Designing an antibody against the scorpion toxin BeM9

One lysine stands out on the alpha-like toxin BeM9 from Mesobuthus eupeus: its charged tip meets the heavy chain of the starting antibody Fv, while its backbone pairs with the light chain. Every structure and binding outcome described here is computed rather than measured.

Target sequence: ARDAYIAKPHNCVYECYNPKGSYCNDLCTENGAESGYCQILGKYGNACWCIQLPDNVPIRIPGKCH

Starting design: VH: QVQLVQSGAEVKKPGASVKVSCKGSGYTFTKHYMHWVRQAPGQRLEWIGEIDAADGETKYNQKFKGRVTLTVDISASTAYMELSSLRSEDTAVYYCARESIDNPDIFPIWGQGTLVTVSS VL: DVVMTQSPLSLPVTPGEPASISCRSSQSPPNEYSRINVNWYLQKPGQSPQLLIYGVSNRASGVPDRFSGSGSGTDFTLKISRVEAEDVGVYYCMQHLKDSVTFGQGTKVEIK

Predicted starting complex, target first:
Amino acid sequence: ARDAYIAKPHNCVYECYNPKGSYCNDLCTENGAESGYCQILGKYGNACWCIQLPDNVPIRIPGKCH
Amino acid sequence: QVQLVQSGAEVKKPGASVKVSCKGSGYTFTKHYMHWVRQAPGQRLEWIGEIDAADGETKYNQKFKGRVTLTVDISASTAYMELSSLRSEDTAVYYCARESIDNPDIFPIWGQGTLVTVSS
Amino acid sequence: DVVMTQSPLSLPVTPGEPASISCRSSQSPPNEYSRINVNWYLQKPGQSPQLLIYGVSNRASGVPDRFSGSGSGTDFTLKISRVEAEDVGVYYCMQHLKDSVTFGQGTKVEIK
């Protein structure tokens, strides 16, 4: 497990611009993380960041989002 | 282990260009973004730009727009920063810094720095 | 346009005593489900910067547990519970933005 930006298919973040409620936390915990939040001021702008995401869940890595 | 080794110090005159190299070892060069950061004497760290080592795509601090070029040579596992039209305020230590794979917001690995002195 | 403001800029300390460094971001999270990610670097005299704290509160590999980070909203703090001689240097907070990277002014910690 590690803290990371959870990825959609094709290496894309889950955007959370002006988020309401627990969107990122729900997304992260549904994928087995301890918790999550909308990280603003990160490399990918406003994107969901997961705490202790299982290693088998894809994360955003260097390269392109398609 | 993982290292970034930079080229040696440079002395340049105003109006010249400088090209600093940063050789990575101990990791897969194309899997990481490389950043460049400078520090003028007594001043804060200042971000210059980043380059995707896999395809050479760049982002630049707008302050340096038009004067800085970042490149990579994948076969040599080496990144380059070229700064043109040098002025005395460009005197600084220039660092390369490698981004983490799983946390791209941080630079856990830094080169030793390259002093560039611009004087008449 | 995000500005990171550190205080103090100079921090003389006595060995064995605690130290505390503040960093404030000019951008506020819009609600309790959003967070600013602040990282801390130490630049010891004559050395390159080294990662100290990431994600507000996580110590980087090899960083002693006398270092701790905390904060929320726009206000973040680095604490050294007992300053040692090897802790002297300049401490920088940092944010990695989409199109830029922003560092604070630095806080010079030195033995008085």

Residues are numbered sequentially along each chain, not by an antibody scheme. The lysine is toxin K43, which forms salt bridges with heavy-chain E50 and E99. Heavy-chain D52, D55 and E57 pair with toxin K64, and the light-chain loops follow the toxin from Y37 to K43. Each variant is built on and compared with the working design, the best one so far.

What happens to toxin binding when the antibody carries light-chain Y33N and K98R?

Prediction: Binding is expected to deteriorate, so the starting design stays. In CDR-L1, Y33 rests against toxin G21 and S22 and makes a backbone hydrogen bond with C38. In CDR-L3, K98 bonds through its backbone to toxin G42. The variant cannot be placed reliably on the toxin, leaving the cause open.

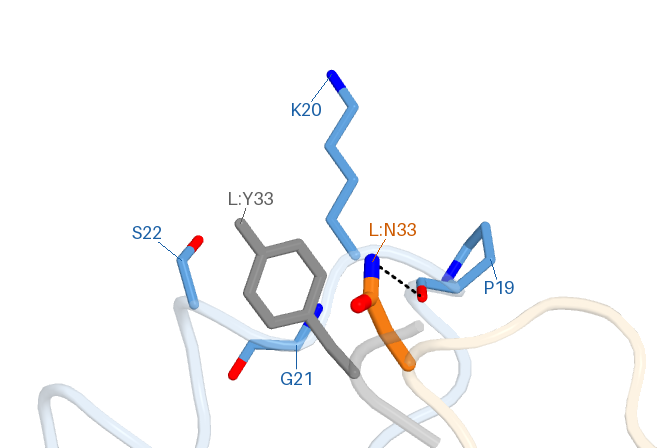
Light-chain Y33N, with the old side chain in gray, the new one in orange, and toxin P19, K20, G21 and S22 in blue. These views use one predicted model apiece and draw its polar contacts as dashes; some don't hold up in repeat predictions, and the text doesn't count them.

How does binding shift, if at all, with heavy-chain P104L and light-chain S34Y?

Prediction: Modelled binding hardly shifts, and neither replacement is kept. In CDR-H3, leucine retains proline's contact with toxin Y5 but trades K43 and Y44 for R60, I61 and P62. In CDR-L1, where serine only grazes the toxin, tyrosine lies against N18, P19, C38 and I40 and bonds to the N18 backbone. Losses elsewhere, including the salt bridge from heavy-chain D52 to toxin K64, may offset these gains.

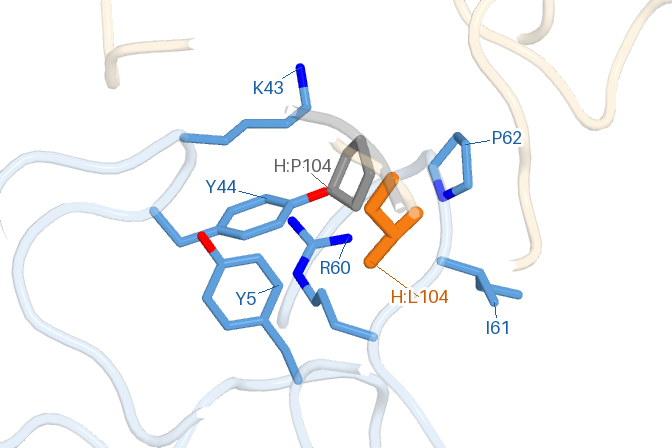
Heavy-chain P104L with toxin Y5, K43, Y44 and R60 to P62.

Is the light-chain L97G variant worth pursuing for binding?

Prediction: Yes, it is predicted to bind better and becomes the working design. This CDR-L3 leucine leans on toxin L41, whereas glycine only skims L41 to K43. Light-chain P30 now meets toxin I40 and light-chain N37 bonds to toxin Y37, although some heavy-chain contacts disappear. Less bulk or greater backbone freedom may let the light chain settle more comfortably.

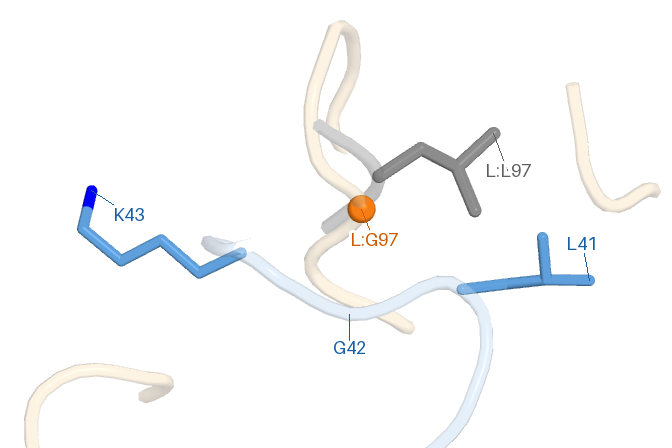
Light-chain L97G beside toxin L41, G42 and K43.

What happens to binding with light-chain N31Y and K98F?

Prediction: Computed binding deteriorates sharply, and the pair is dropped. In the working design, CDR-L1 N31 touches toxin P19 and hydrogen-bonds to its backbone, while light-chain K98 pairs with toxin G42. Aromatic rings may fit poorly in place of these polar side chains, but there is no dependable structure to confirm it.

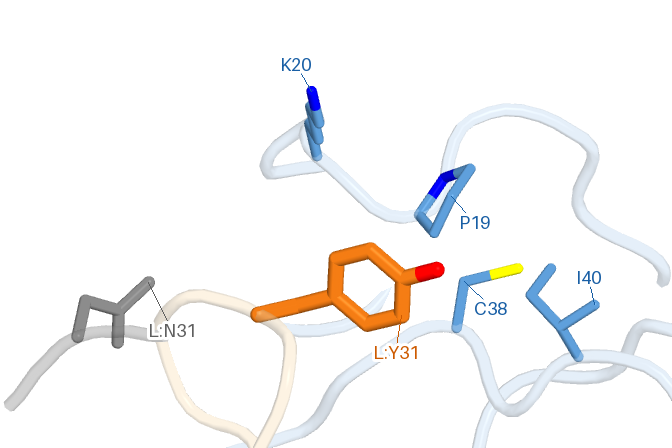
Light-chain N31Y near toxin P19, K20, C38 and I40, with the old binder laid onto the new pose.

Does binding shift with heavy-chain D105H and light-chain K98F?

Prediction: It shifts far downward in the model, so neither is retained. In CDR-H3, D105 hydrogen-bonds to toxin Y5 and Q39, an arrangement that a larger histidine might disturb. The new contacts are uncertain. K98F is shared with the previous variant, which makes it a suspect without isolating it.

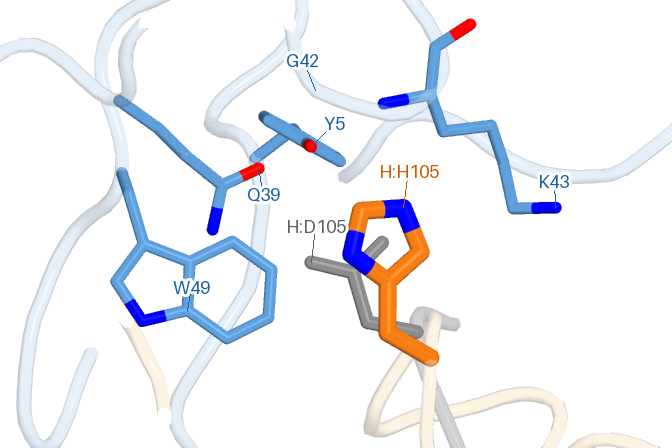
Heavy-chain D105H among toxin Y5, Q39, G42, K43 and W49.

Is the variant with light-chain Q27V and R35I worth pursuing?

Prediction: No, it is expected to bind worse. Both CDR-L1 positions keep their toxin contacts, 27 with L41 and 35 with Y37 and the backbone of C38 and I40. Across the interface, however, heavy-chain E50 loses its salt bridge to toxin K43. That distant change may contribute, since the local contacts offer no explanation.

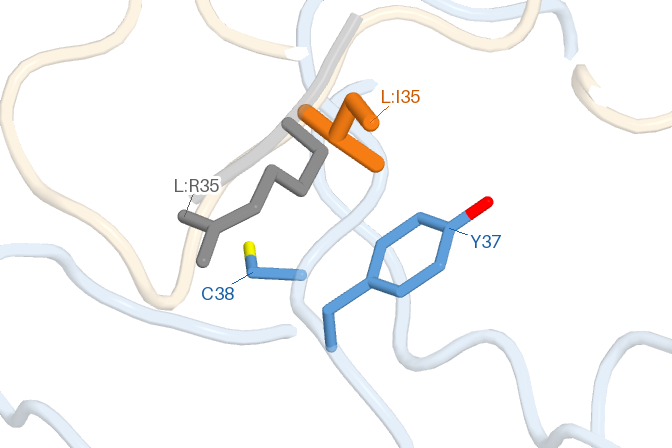
Light-chain R35I next to toxin Y37 and C38.

What happens when the antibody carries light-chain N31D and G97L?

Prediction: Modelled binding deteriorates, and the working design stands. Aspartate loses asparagine's hydrogen bond to the toxin P19 backbone. The restored leucine regains toxin L41, while light-chain V2 loses it. Because glycine alone was favored at 97, reversing it plausibly costs something, though N31D may contribute too.

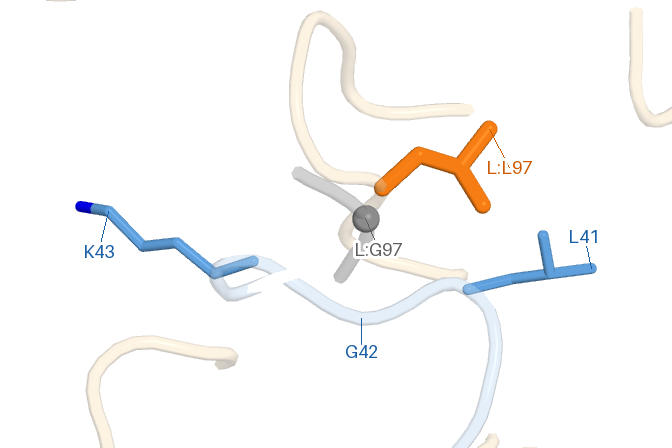
Light-chain G97L beside toxin L41, G42 and K43.

Which way, if any, does binding shift with heavy-chain N103H and light-chain G97Y?

Prediction: It is computed to shift downward, so both are set aside. Histidine in CDR-H3 reaches toxin W49 and tyrosine reaches toxin L41, where the old residues make little contact. Yet heavy-chain D105 loses its hydrogen bonds to toxin Y5 and Q39. The added bulk may buy surface contact at the expense of well-aligned polar groups.

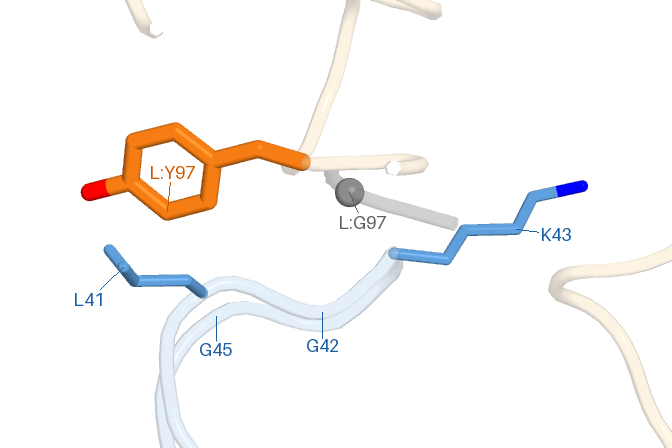
Light-chain G97Y with toxin L41, G42, K43 and G45.

Is heavy-chain D105N worth pursuing on its own?

Prediction: Not for binding, which is predicted to be about unchanged, so aspartate stays. The neutral amide keeps the hydrogen bond to toxin Y5 and rests against that residue, but loses the bond to Q39. A negative charge therefore seems dispensable here.

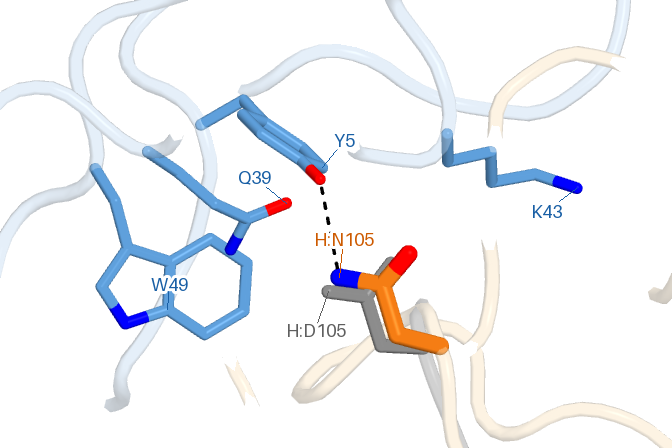
Heavy-chain D105N among toxin Y5, Q39, K43 and W49.

What becomes of binding with light-chain N31F and K98Y?

Prediction: It is expected to deteriorate greatly, and the pair is discarded. Phenylalanine cannot reproduce a side-chain hydrogen bond to the toxin P19 backbone, and tyrosine puts a ring where the light chain pairs with toxin G42. No trustworthy complex emerges, as with the earlier aromatic pair at these positions, and the blame cannot be divided.

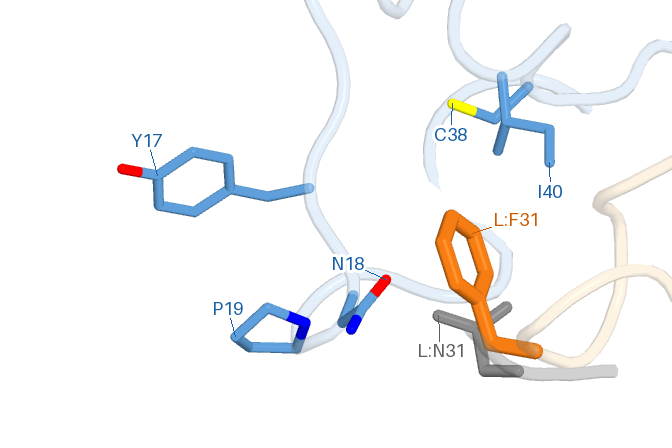
Light-chain N31F near toxin Y17, N18, P19, C38 and I40.

How does binding shift, if at all, when light-chain Y33N and K98R are made with light-chain G97 in place?

Prediction: No real shift is computed, and neither is adopted. Asparagine exchanges the ring's contact with toxin G21 and S22 for a hydrogen bond to the G21 backbone. The backbone bonds to toxin C38 and G42 survive. The same pair fares worse in the starting design, so its effect appears to depend on the surrounding sequence.

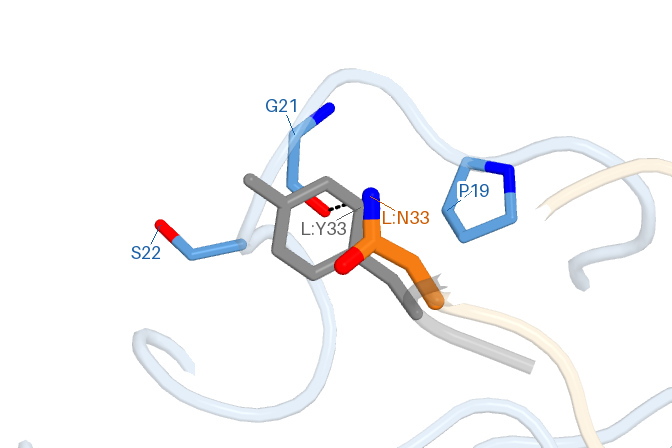
Light-chain Y33N with toxin P19, G21 and S22.

Is light-chain Y33N alone worth pursuing?

Prediction: Probably not, as predicted binding is likely worse. Asparagine again bonds to the toxin G21 backbone and keeps the pairing with C38, while light-chain P30 loses toxin I40. The new bond may not fully repay the loss of tyrosine's broad surface. Light-chain K98R might compensate in the preceding variant, but the difference is uncertain.

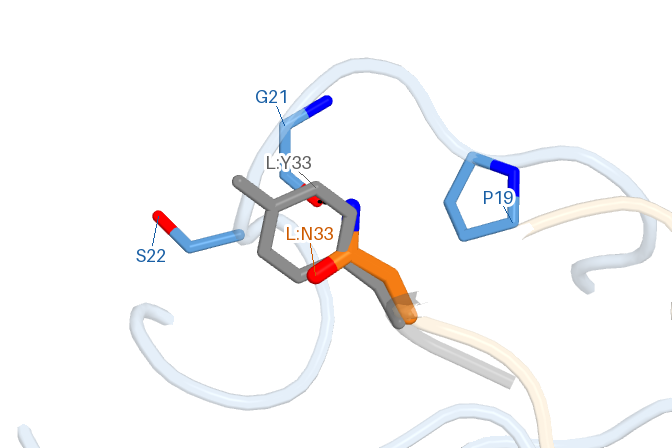
Light-chain Y33N beside toxin P19, G21 and S22.

What happens to binding with heavy-chain Y33A and light-chain I36M?

Prediction: Modelled binding improves slightly, and both enter the working design. In CDR-H1, alanine gives up most of tyrosine's contact with toxin K43 and P62. In CDR-L1, methionine spans toxin I40 and L41, where the outgoing isoleucine reaches only I40. Its flexible side chain may suit this hydrophobic patch, although the two effects are not separated.

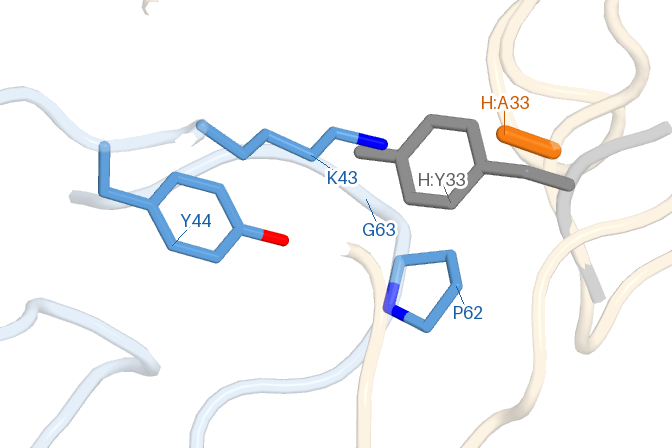
Heavy-chain Y33A with toxin K43, Y44, P62 and G63.

Does binding shift with light-chain Y33V and K98H?

Prediction: A large downward shift is expected, so the working design is unchanged. Valine removes the ring lying against toxin G21 and S22. Histidine replaces a lysine that now touches toxin G45 as well as pairing with G42. The variant's placement is too uncertain to interpret, but a ring at light-chain 98 again accompanies a steep decline.

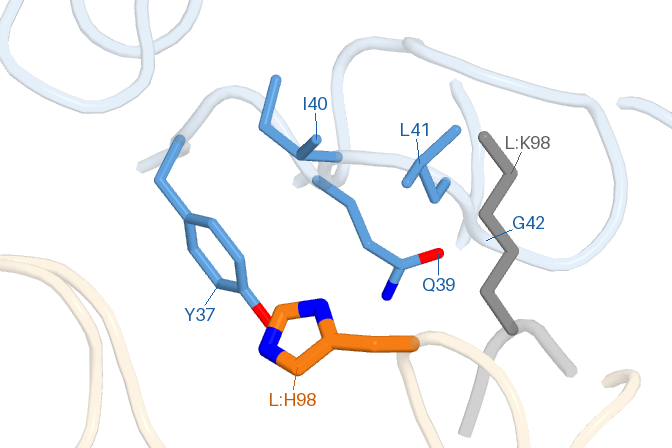
Light-chain K98H near toxin Y37 and Q39 to G42, with the old binder laid onto the new pose.

Is the variant with heavy-chain A33Y and D105N worth pursuing?

Prediction: Yes, it is computed to bind better and becomes the working design. The returning tyrosine regains toxin K43 and P62. Asparagine preserves aspartate's hydrogen bonds to toxin Y5, Q39 and the K43 backbone, perhaps with a smaller cost for shedding water. D105N alone was level earlier, so the gain could come from the tyrosine or from the combination, which now includes light-chain M36.

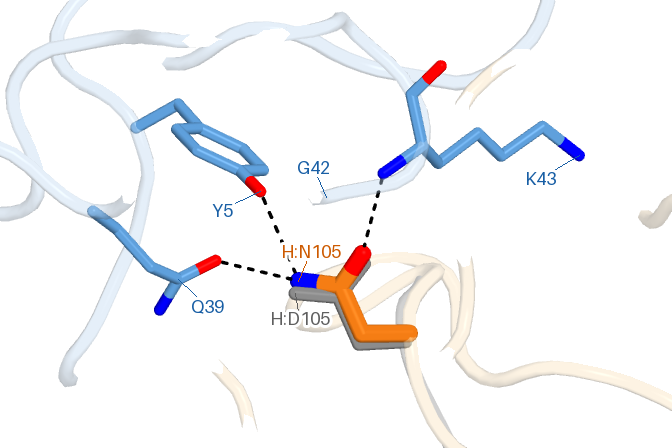
Heavy-chain D105N with toxin Y5, Q39, G42 and K43.

What happens when the antibody carries heavy-chain I106A and light-chain G97L?

Prediction: Binding deteriorates severely in the model, and both are rejected. I106 in CDR-H3 has no persistent toxin contact, but may support the loop from within. Leucine returns bulk beside toxin L41, where glycine was favored. Without a reliable structure of the variant, both explanations remain inferences.

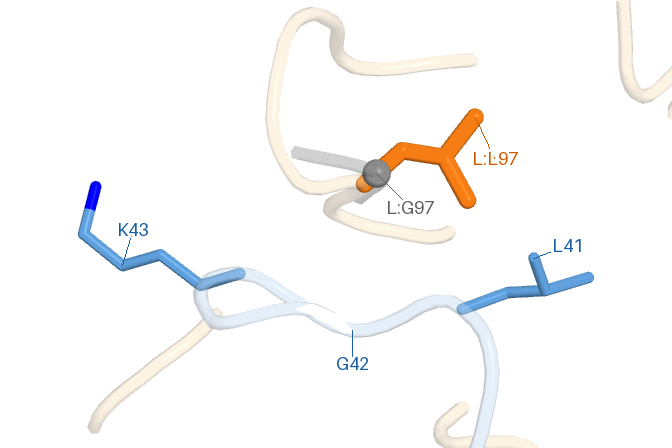
Light-chain G97L next to toxin L41, G42 and K43.

How does binding shift, if at all, with heavy-chain Y33V?

Prediction: The predicted shift is downward, so tyrosine stays. Valine still meets toxin P62 but no longer reaches K43, and heavy-chain E99 also stops resting against that lysine. This single replacement suggests that the ring helps enclose the lysine's hydrocarbon stem. The earlier alanine variant may thus have advanced despite losing the ring.

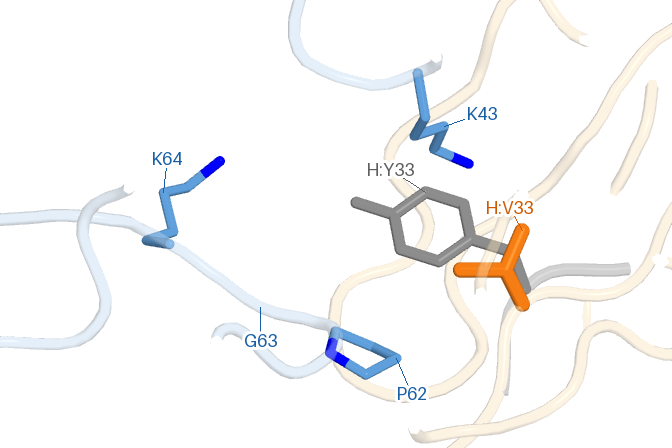
Heavy-chain Y33V with toxin K43, P62, G63 and K64.

Is light-chain S28M worth pursuing for binding?

Prediction: No, weaker binding is expected. This CDR-L1 serine lies at the fringe of toxin Y17 and I40, and methionine merely brushes I40. Meanwhile light-chain M36 loses toxin I40 and heavy-chain I101 loses toxin I61. The longer side chain may unsettle existing contacts without finding a place of its own.

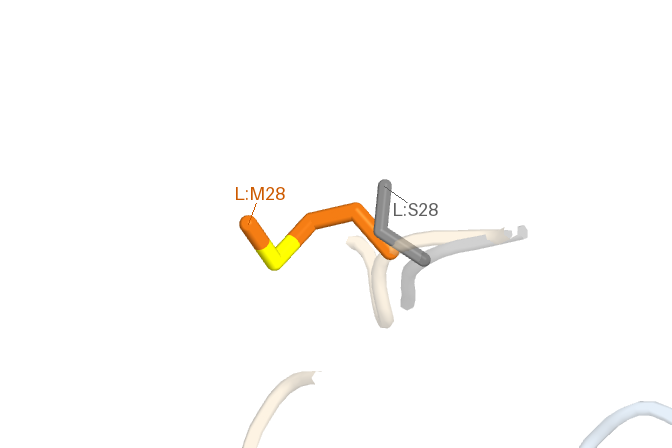
Light-chain S28M, with no toxin residue close enough to be drawn.

What happens to binding with heavy-chain H35Y and D55Y?

Prediction: Computed binding deteriorates, and neither is kept. Tyrosine at 35 in CDR-H1 gains a hydrogen bond to toxin K43, which histidine scarcely reaches. Tyrosine at 55 in CDR-H2 forfeits the salt bridge to toxin K64, and other heavy-chain contacts with toxin I61 and P62 slip. These losses may outweigh the new bond.

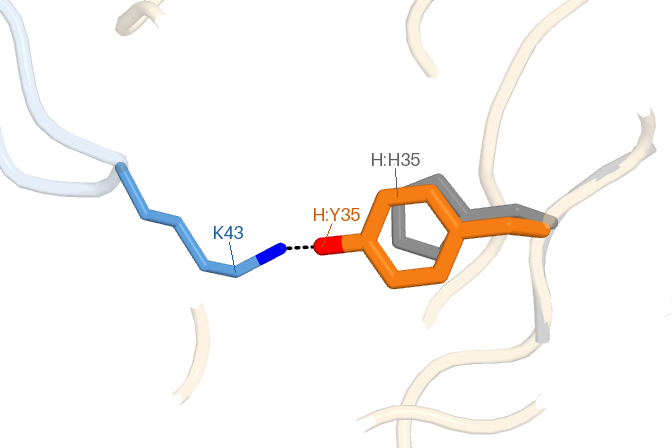
Heavy-chain H35Y beside toxin K43.

The best design overall carries heavy-chain D105N with light-chain I36M and L97G. It is predicted to bind far better than the start, with moderate confidence in its modelled interface.

Final design: VH: QVQLVQSGAEVKKPGASVKVSCKGSGYTFTKHYMHWVRQAPGQRLEWIGEIDAADGETKYNQKFKGRVTLTVDISASTAYMELSSLRSEDTAVYYCARESIDNPNIFPIWGQGTLVTVSS VL: DVVMTQSPLSLPVTPGEPASISCRSSQSPPNEYSRMNVNWYLQKPGQSPQLLIYGVSNRASGVPDRFSGSGSGTDFTLKISRVEAEDVGVYYCMQHGKDSVTFGQGTKVEIK

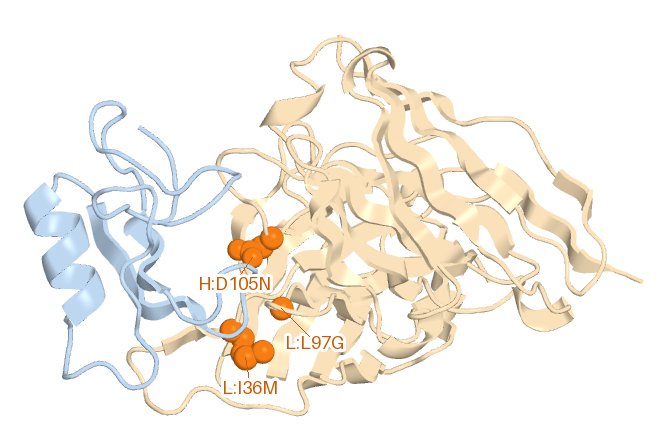
The whole final complex, with the toxin in pale blue, the antibody in pale orange and the side chains that differ from the start as orange spheres.

The predictions favor acidic partners for the toxin's lysines: heavy-chain E50 and E99 for K43, and heavy-chain D52, D55 and E57 for K64. They also favor tyrosine at heavy-chain 33, against toxin K43 and P62. Heavy-chain 105 suits a compact hydrogen-bonding side chain facing toxin Y5 and Q39, and it need not be charged.

On the light chain, the favored interface relies on backbone pairing, from positions 33 and 35 to the toxin strand at C38 and I40, and from 96 and 98 to toxin K43 and G42. Glycine at light-chain 97 is the best-isolated gain. Methionine at light-chain 36 fits over toxin I40 and L41, though it is never tested alone, and light-chain S28, N31 and probably Y33 are worth keeping.

The predictions argue against bulk at light-chain 28 or 97 and against trimming heavy-chain Y33. On the weaker evidence of paired replacements, they also discourage rings at light-chain 31 or 98, shortening heavy-chain I106, and giving up an acid beside toxin K64. They favor room for the backbones to pair over larger side chains that simply touch more of the toxin.